Scientist: The target is Immunity protein 50 from Bacillus, or possibly one domain of it: MQNISEHNFSELLGQSVKEINPEVNLPLIIVFEDGRLTVECAWRIRNHREVQVGKPDYELTNSDGSRFRKIARKLLLNRKVQKIHHFSPISDLTIEFDENVFLDIFHDSSFFEGWQLNIGDNFHVSLPGGSLG

The starting design is an 81-residue minibinder: MKVKELLKMLKELVKHRIERFKIRLDQLIEQYEKALESGDKDSEEIEEELMERLKAMMAFFIFNMGNLIKFFEKKLKKELQ

Predicted complex (target, then binder):
């Protein structure tokens, strides 16, 4: 069972999402007022009840994929970060935004990095296998 | 031995990011070939989309690698002082 870690992501609290990278051939990239999150691993955007957009939906190369990329942007743009839950020893994240929007991130590779988070002068990465760098 | 460990980590992360880029490039090429085979779009339009996506992919890779190097430069400076 993973535990909620106490690693410090407090600098992201209260920040708003300013941009989402719309390109199908790039990972999910979320730009905050003073931060940037890149997600190479599995993820989903949800509310309390259901998954609204997952990585497989976002990556479709047809008109449904284009629609899901627009929905993901609509769900996240201008949302404020209320809470960040980091799990260990395998670095999953849950970012709670206002307006009942959640982003779950699941490190899913032994070989590749999962996610990267720049906040001010700090840089965090889920290393291959899932430990926090 | 912290410097040696940091350099080994940097080497591995660079290796893995290069591999990710190769995979993305292969996927982009496959998407281009499938678009040509489908006949849904004009070939000039498909070529323009390919070039735009390739430029974005290259820009992301370059920026991402630079960010990684800056991060390790900061850590290395700390260990050498």
């Amino acid at each position: 069972m993973q535990n909620i870690s106490e690693h410090n992501f407090s600098e992201l609290l209260g920040q708003s999402v300013k941009e989402i990278n719309p390109e199908v051939n790039l990972p999910l990239i979320i730009v905050f007022e003073d931060g940037r999150l890149t997600v190479e691993c599995a993820w989903r955007i949800r509310n309390h009840r259901e998954v609204q957009v997952g990585k497989p939906d976002y990556e479709l190369t047809n008109s449904d994929g284009s629609r899901f990329r627009k929905i993901a942007r609509k769900l996240l743009l201008n949302r404020k970060v209320q809470k960040i839950h980091h799990f260990s020893p395998i670095s999953d994240l849950t970012i709670e935004f206002d307006e009942n929007v959640f982003l779950d991130i699941f490190h899913d590779s032994s070989f590749f990095e999962g996610w990267q988070l720049n906040i001010g002068d700090n840089f965090h990465v889920s290393l291959p296998g899932g430990s926090l760098g | 031995m912290k410097v040696k460990e940091l350099l080994k980590m940097l080497k591995e992360l660079v290796k893995h990011r290069i591999e990710r880029f190769k995979i993305r490039l292969d996927q982009l090429i496959e998407q281009y070939e499938k678009a040509l085979e489908s006949g849904d779009k004009d070939s000039e339009e498909i070529e323009e989309e390919l070039m735009e996506r390739l430029k974005a992919m290259m820009a992301f890779f370059i920026f991402n690698m630079g960010n990684l190097i800056k991060f390790f430069e900061k850590k290395l400076k700390k260990e050498l002082q």

How does it sit?

Colleague: Every structure and every gain, loss or tie here is a computational estimate, not a measurement. The binder's first helix lies along target loops, with H16, E19, R20 and I23 against the target's F111 and F112. Binder R17 forms a salt bridge with target E113, while R20 and R24 pair with target E40. The second helix lies mostly over strands, with F60 on target L26, P27, I29 and T38, and F71 on target F123.

Scientist: Could swapping E19D, I23V, L28I and A56V into the binder boost binding?

Colleague: No, it is predicted to reduce binding sharply, and the variant has no reliable placement. E19 and I23 both shorten where they rested on the target's F111/F112 loop, while L28 and A56 only grazed the target. Lost reach is plausible, but no swap can be singled out.

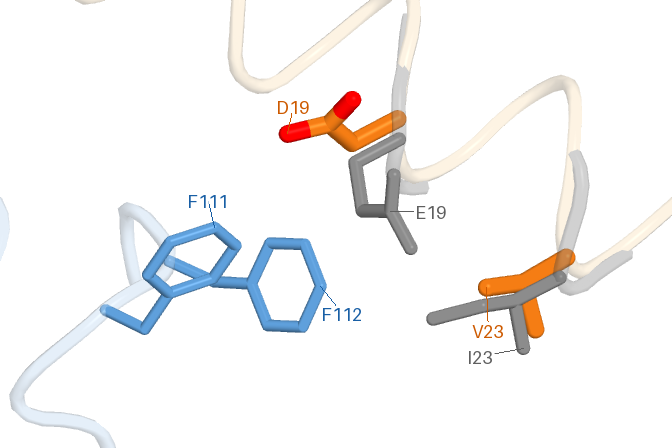
E19D and I23V beside target F111 and F112, with old side chains gray, new ones orange and target residues blue. These views use one predicted model apiece and draw its polar contacts as dashes; the text goes by what most predictions agree on, which may be fewer bonds.

Scientist: Is F63E likely to strengthen binding?

Colleague: No, it is predicted to be neutral. On the second helix, a ring lying against target R36 becomes an acid forming a salt bridge with it, and binder N67 loses its hydrogen bond to target N118. The gain and losses may cancel.

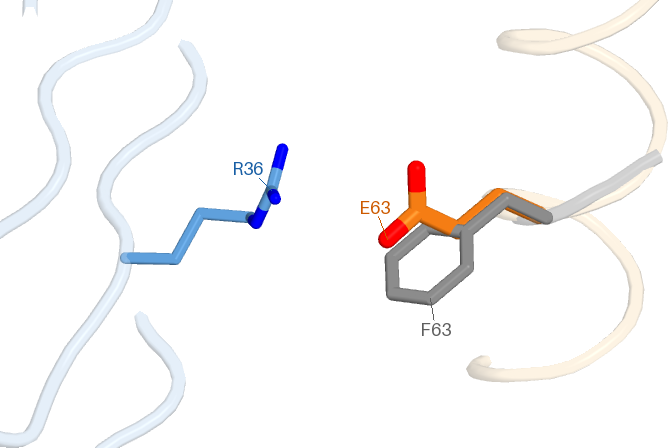
F63E beside target R36.

Scientist: Against the current lead, does the variant with R17Y, R20K, A56Y and K74N bind better?

Colleague: No, predicted binding falls steeply, with no dependable docking. It replaces the arginines paired with target E113 and E40, adds bulk at 56 and shortens the lysine that hydrogen-bonded to the backbone of target D121. Any of these could contribute.

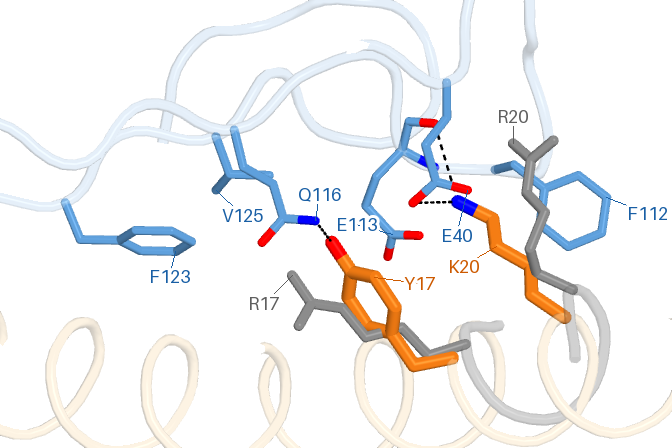
R20K and R17Y with target E40, F112, E113, Q116, F123 and V125.

Scientist: How would you categorise H16W, R20Y, R53L and F63Y together?

Colleague: Strongly affinity-reducing, by prediction, and the binder's position becomes uncertain. Large rings replace H16, which touched target F111, and R20, which paired with target E40. Crowding or lost charge could be responsible, though the two second-helix swaps can't be excluded.

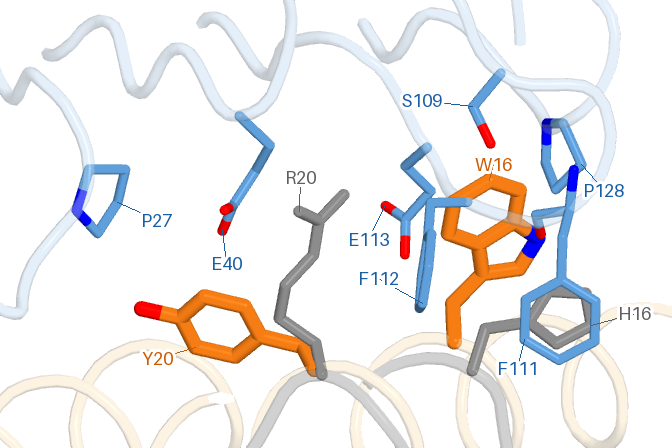
H16W and R20Y laid onto the earlier design's pose, near target E40, F111 and F112.

Scientist: Could R20S, I23M, F60M and K74R boost binding?

Colleague: No, they are expected to reduce it greatly, leaving no trustworthy arrangement. Serine cannot replace R20's salt bridge, and flexible methionine may fill the patch around target L26 and I29 less well than F60's ring. The individual effects are unresolved.

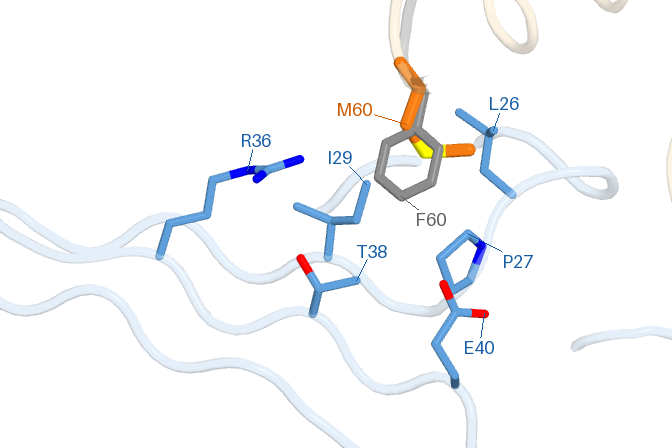
F60M laid onto the earlier design's pose, near target L26, P27, I29 and T38.

Scientist: Are L13I, R17K, L28Q and K74W likely to strengthen binding?

Colleague: No, they are predicted to weaken it severely, and no clear binding mode emerges. L13 nestled against target E113, L127 and P128, and R17 bonded to E113 and Q116. Their replacements keep the chemistry but alter the shape, which might matter, as might the other two swaps.

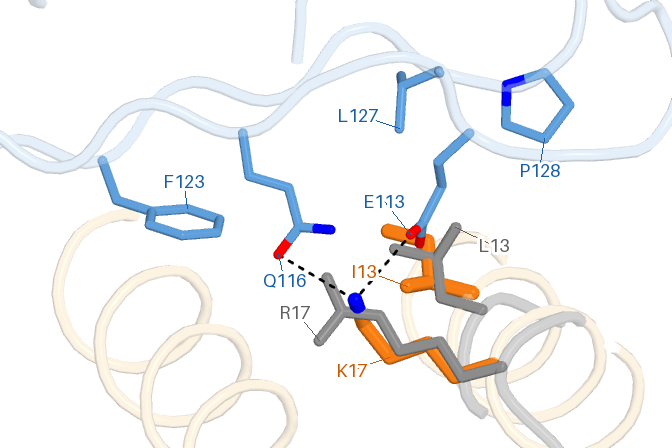
R17K and L13I with target E113, Q116, F123, L127 and P128.

Scientist: Does R20T alone improve on the current lead?

Colleague: No, predicted binding declines. Threonine touches target F111 and F112 but cannot form the salt bridge to E40. The binder shifts, gaining some contacts while L13 leaves target E113, L127 and P128. That suggests R20 helps hold the first helix in place.

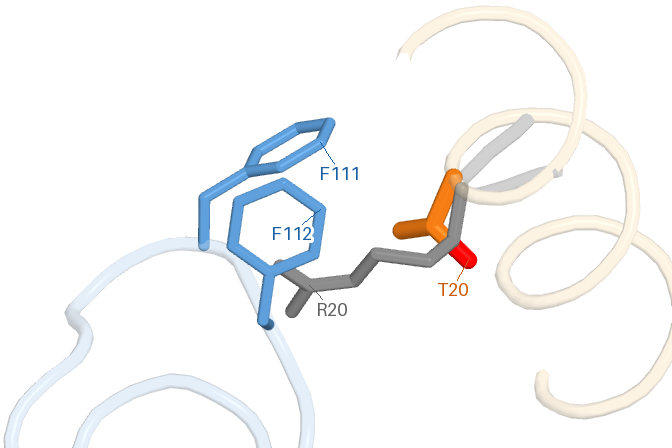
R20T near target F111 and F112, with the old binder laid onto the new pose.

Scientist: Where would you class E19I?

Colleague: Affinity-neutral, as modelled. Isoleucine rests on target F111 and F112 just as glutamate did, so this contact seems not to need the charge.

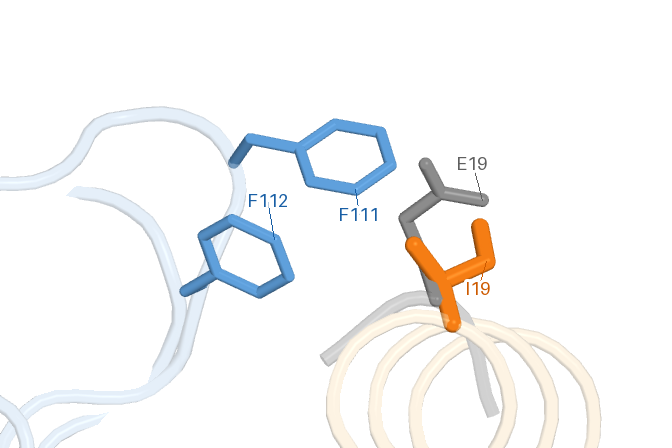
E19I beside target F111 and F112.

Scientist: Could R20V boost binding?

Colleague: No, computed binding drops drastically, and this one swap leaves no convincing placement. Valine has neither the charge to pair with target E40 nor arginine's reach along F112. The contacts don't explain why it fares worse than threonine.

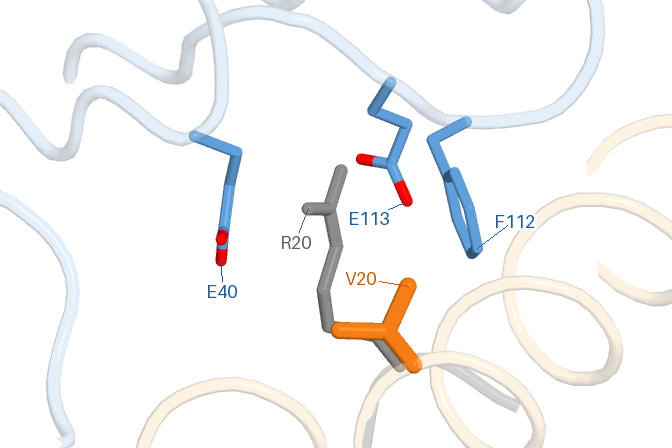
R20V laid onto the earlier design's pose, near target E40, F112 and E113.

Scientist: Is H16G likely to strengthen binding?

Colleague: Yes, that is the prediction, and it becomes the current lead. Histidine lay against target F111 and hydrogen-bonded to its backbone, whereas glycine hardly meets that loop. Binder R17 now packs against target E113 and F71 reaches G133, though N67 loses its bond to N118. Glycine usually destabilises a helix, but removing bulk here may let the binder seat better.

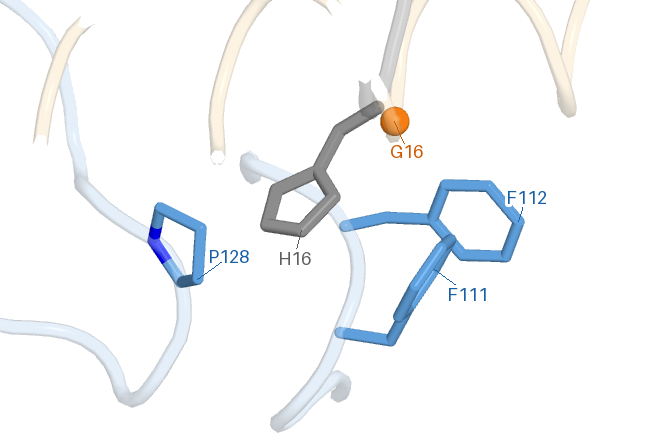
H16G with target F111, F112 and P128.

Scientist: With G16 carried forward, does L28A improve binding?

Colleague: No, predicted binding is on a par. Both side chains only brush target N25. Binder Q31 loses its hydrogen bond to N25 and R17 its packing on E113, at little apparent cost.

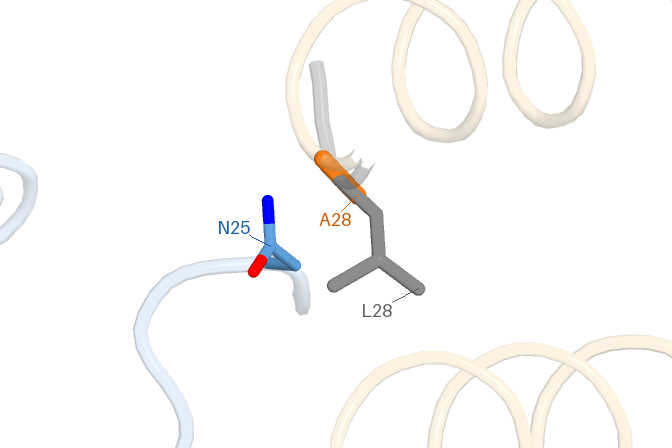
L28A beside target N25.

Scientist: How would you categorise N64M?

Colleague: Affinity-neutral in the prediction, so it isn't kept. A hydrogen bond to target Q116 becomes a packing contact with the same residue, and R17's packing on E113 lapses. It looks like an even trade.

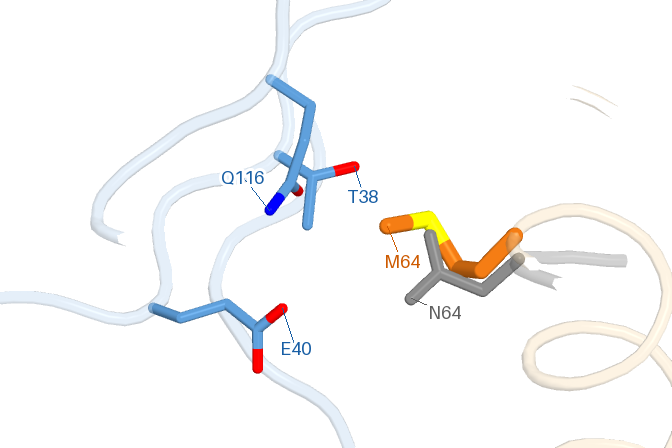
N64M with target T38, E40 and Q116.

Scientist: Could M9F, G16F, R20K and Q31Y boost binding?

Colleague: No, they are predicted to reduce it heavily, with no credible docking. Rings replace M9 beside target L127 and Q31 beside N25, bulk returns at 16, and lysine replaces the arginine paired with E40. Those last two are suspects, but neither is isolated.

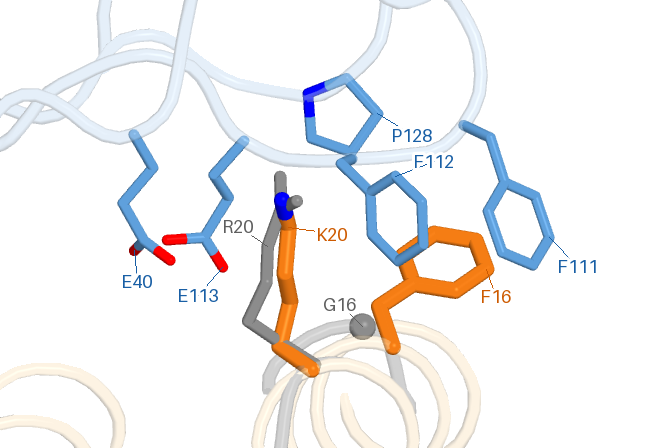
R20K and G16F with target E40, F111, F112, E113 and P128.

Scientist: Are M9L, E12Q, N64M and F71W likely to strengthen binding?

Colleague: Yes, they are expected to, and all four enter the current lead. L9 keeps the contact with target L127, Q12 newly touches P128, and M64 rests on Q116. W71 stays on target F123, now joined by binder K74, but lacks the old ring's contacts with V125 and G133. N64M was neutral alone, so the gain presumably comes from the others or the combination.

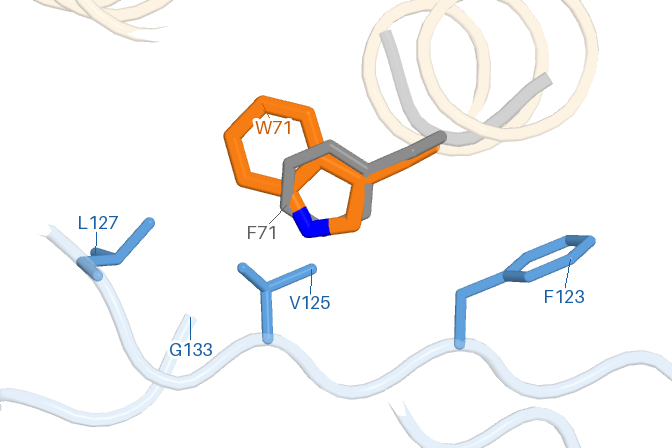
F71W with target F123, V125, L127 and G133.

Scientist: Compared with that lead, does L68I bind better?

Colleague: Yes, predicted binding improves, making this the current lead. Leucine had no lasting target contact, whereas isoleucine, branched nearer the backbone, meets target E113. Binder R17 adds a salt bridge to E40, Q12 bonds to the backbone of S110, and M64 reaches T38. Some contacts go, including L9's with L127, so a subtle reseating may explain the gain.

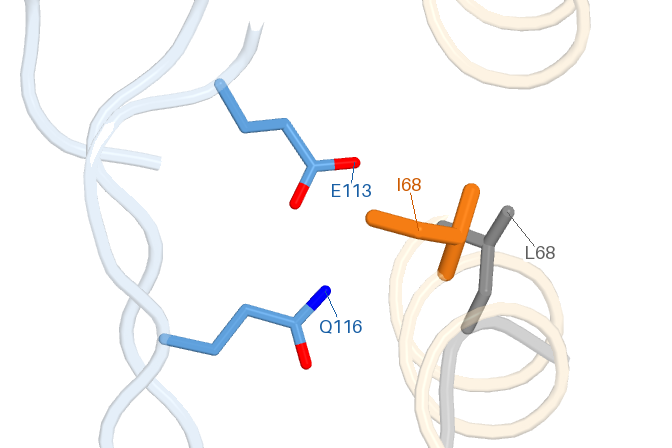
L68I with target E113 and Q116.

Scientist: How would you class V3P, Q12F, R17E and F63E?

Colleague: Predicted to be strongly affinity-reducing. E17 puts a negative charge beside target E40 and E113, where arginine paired with both, so repulsion is a likely contributor. F12 also gives up glutamine's contacts with S110 and P128. E63 pairs with R36, as in its earlier neutral variant, and P3 stays off the target.

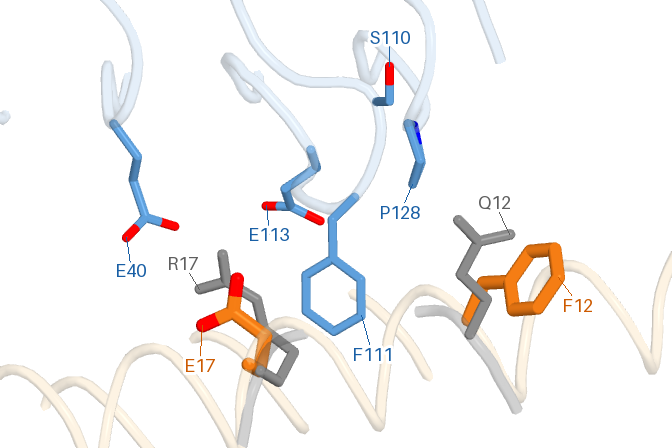
R17E and Q12F with target E40, S110, F111, E113 and P128.

Scientist: Could Q27V boost binding?

Colleague: No, modelled binding stays level. Neither side chain keeps in touch with the target, and the loss of binder Q31's hydrogen bond to N25 again seems tolerable.

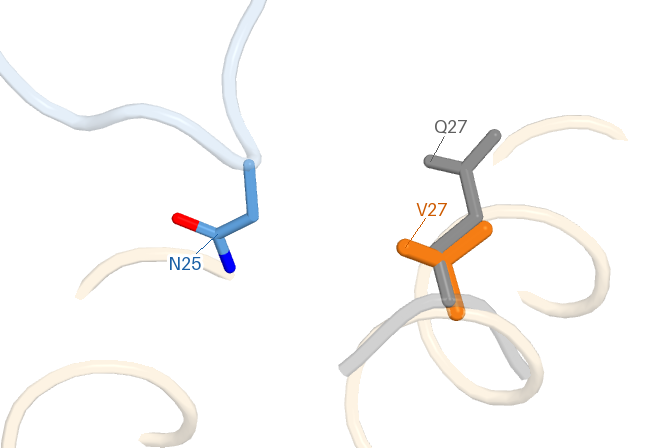
Q27V near target N25.

Scientist: Is R17Q likely to strengthen binding?

Colleague: No, it is predicted to weaken it. Glutamine still reaches target E40 and E113, but hydrogen bonds replace the salt bridges, and binder I68 slips off E113. These acids appear to favor a positive charge over mere polarity.

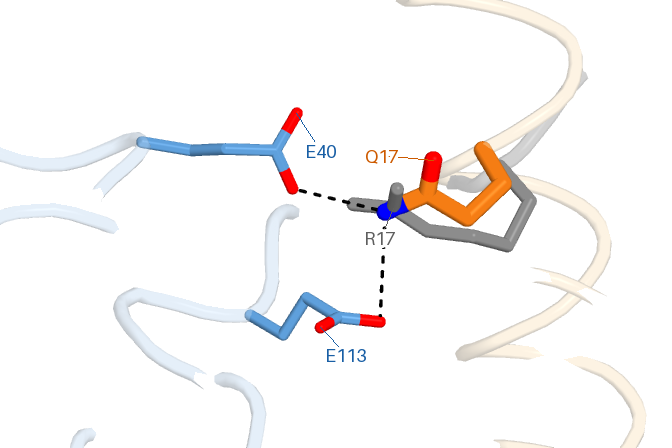
R17Q with target E40 and E113.

Scientist: Does R20L improve on the current lead?

Colleague: No, predicted binding declines. Leucine keeps the packing on target E40 and F112 but loses both the salt bridge and the backbone hydrogen bond to E40, and I68 again leaves E113. Nonpolar contact alone seems insufficient here.

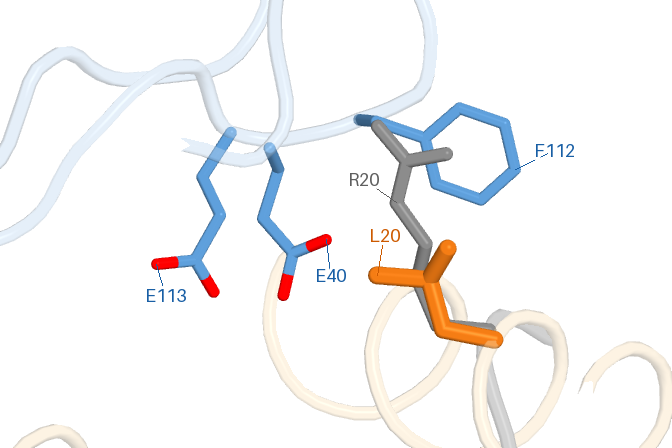
R20L with target E40, F112 and E113.

Scientist: Which design is best overall?

Colleague: The one carrying M9L, E12Q, H16G, N64M, L68I and F71W. It is predicted to bind far better than the start, with a confidently modelled interface: MKVKELLKLLKQLVKGRIERFKIRLDQLIEQYEKALESGDKDSEEIEEELMERLKAMMAFFIFMMGNIIKWFEKKLKKELQ

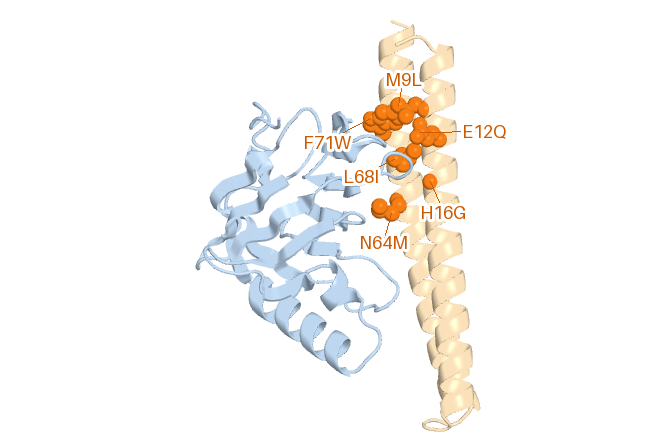
The final complex, with the target pale blue, the binder pale orange and side chains that differ from the start as orange spheres.

Scientist: So what does this target want from a binder?

Colleague: The predictions favor arginines at binder positions 17 and 20, facing target E40 and E113, with R24 also pairing with E40. They prefer glycine to histidine at 16, beside the F111/F112 loop, and isoleucine to leucine at 68, against E113.

Around these, the best design sets L13 on target L127 and P128, F60 on the L26, P27, I29 and T38 patch, and W71 on F123, L127 and G133. Q12 bonds to the backbone of target S110, and N67 to Q116 and N118. None of these was varied alone, so their individual worth is less certain. Positions 19, 27, 28, 63 and 64 each tolerate the single swap tried.

The predictions argue most clearly against removing the positive charge at 17 or 20. An acid at 17 and large rings at 16 also look risky, though they appear only alongside other swaps.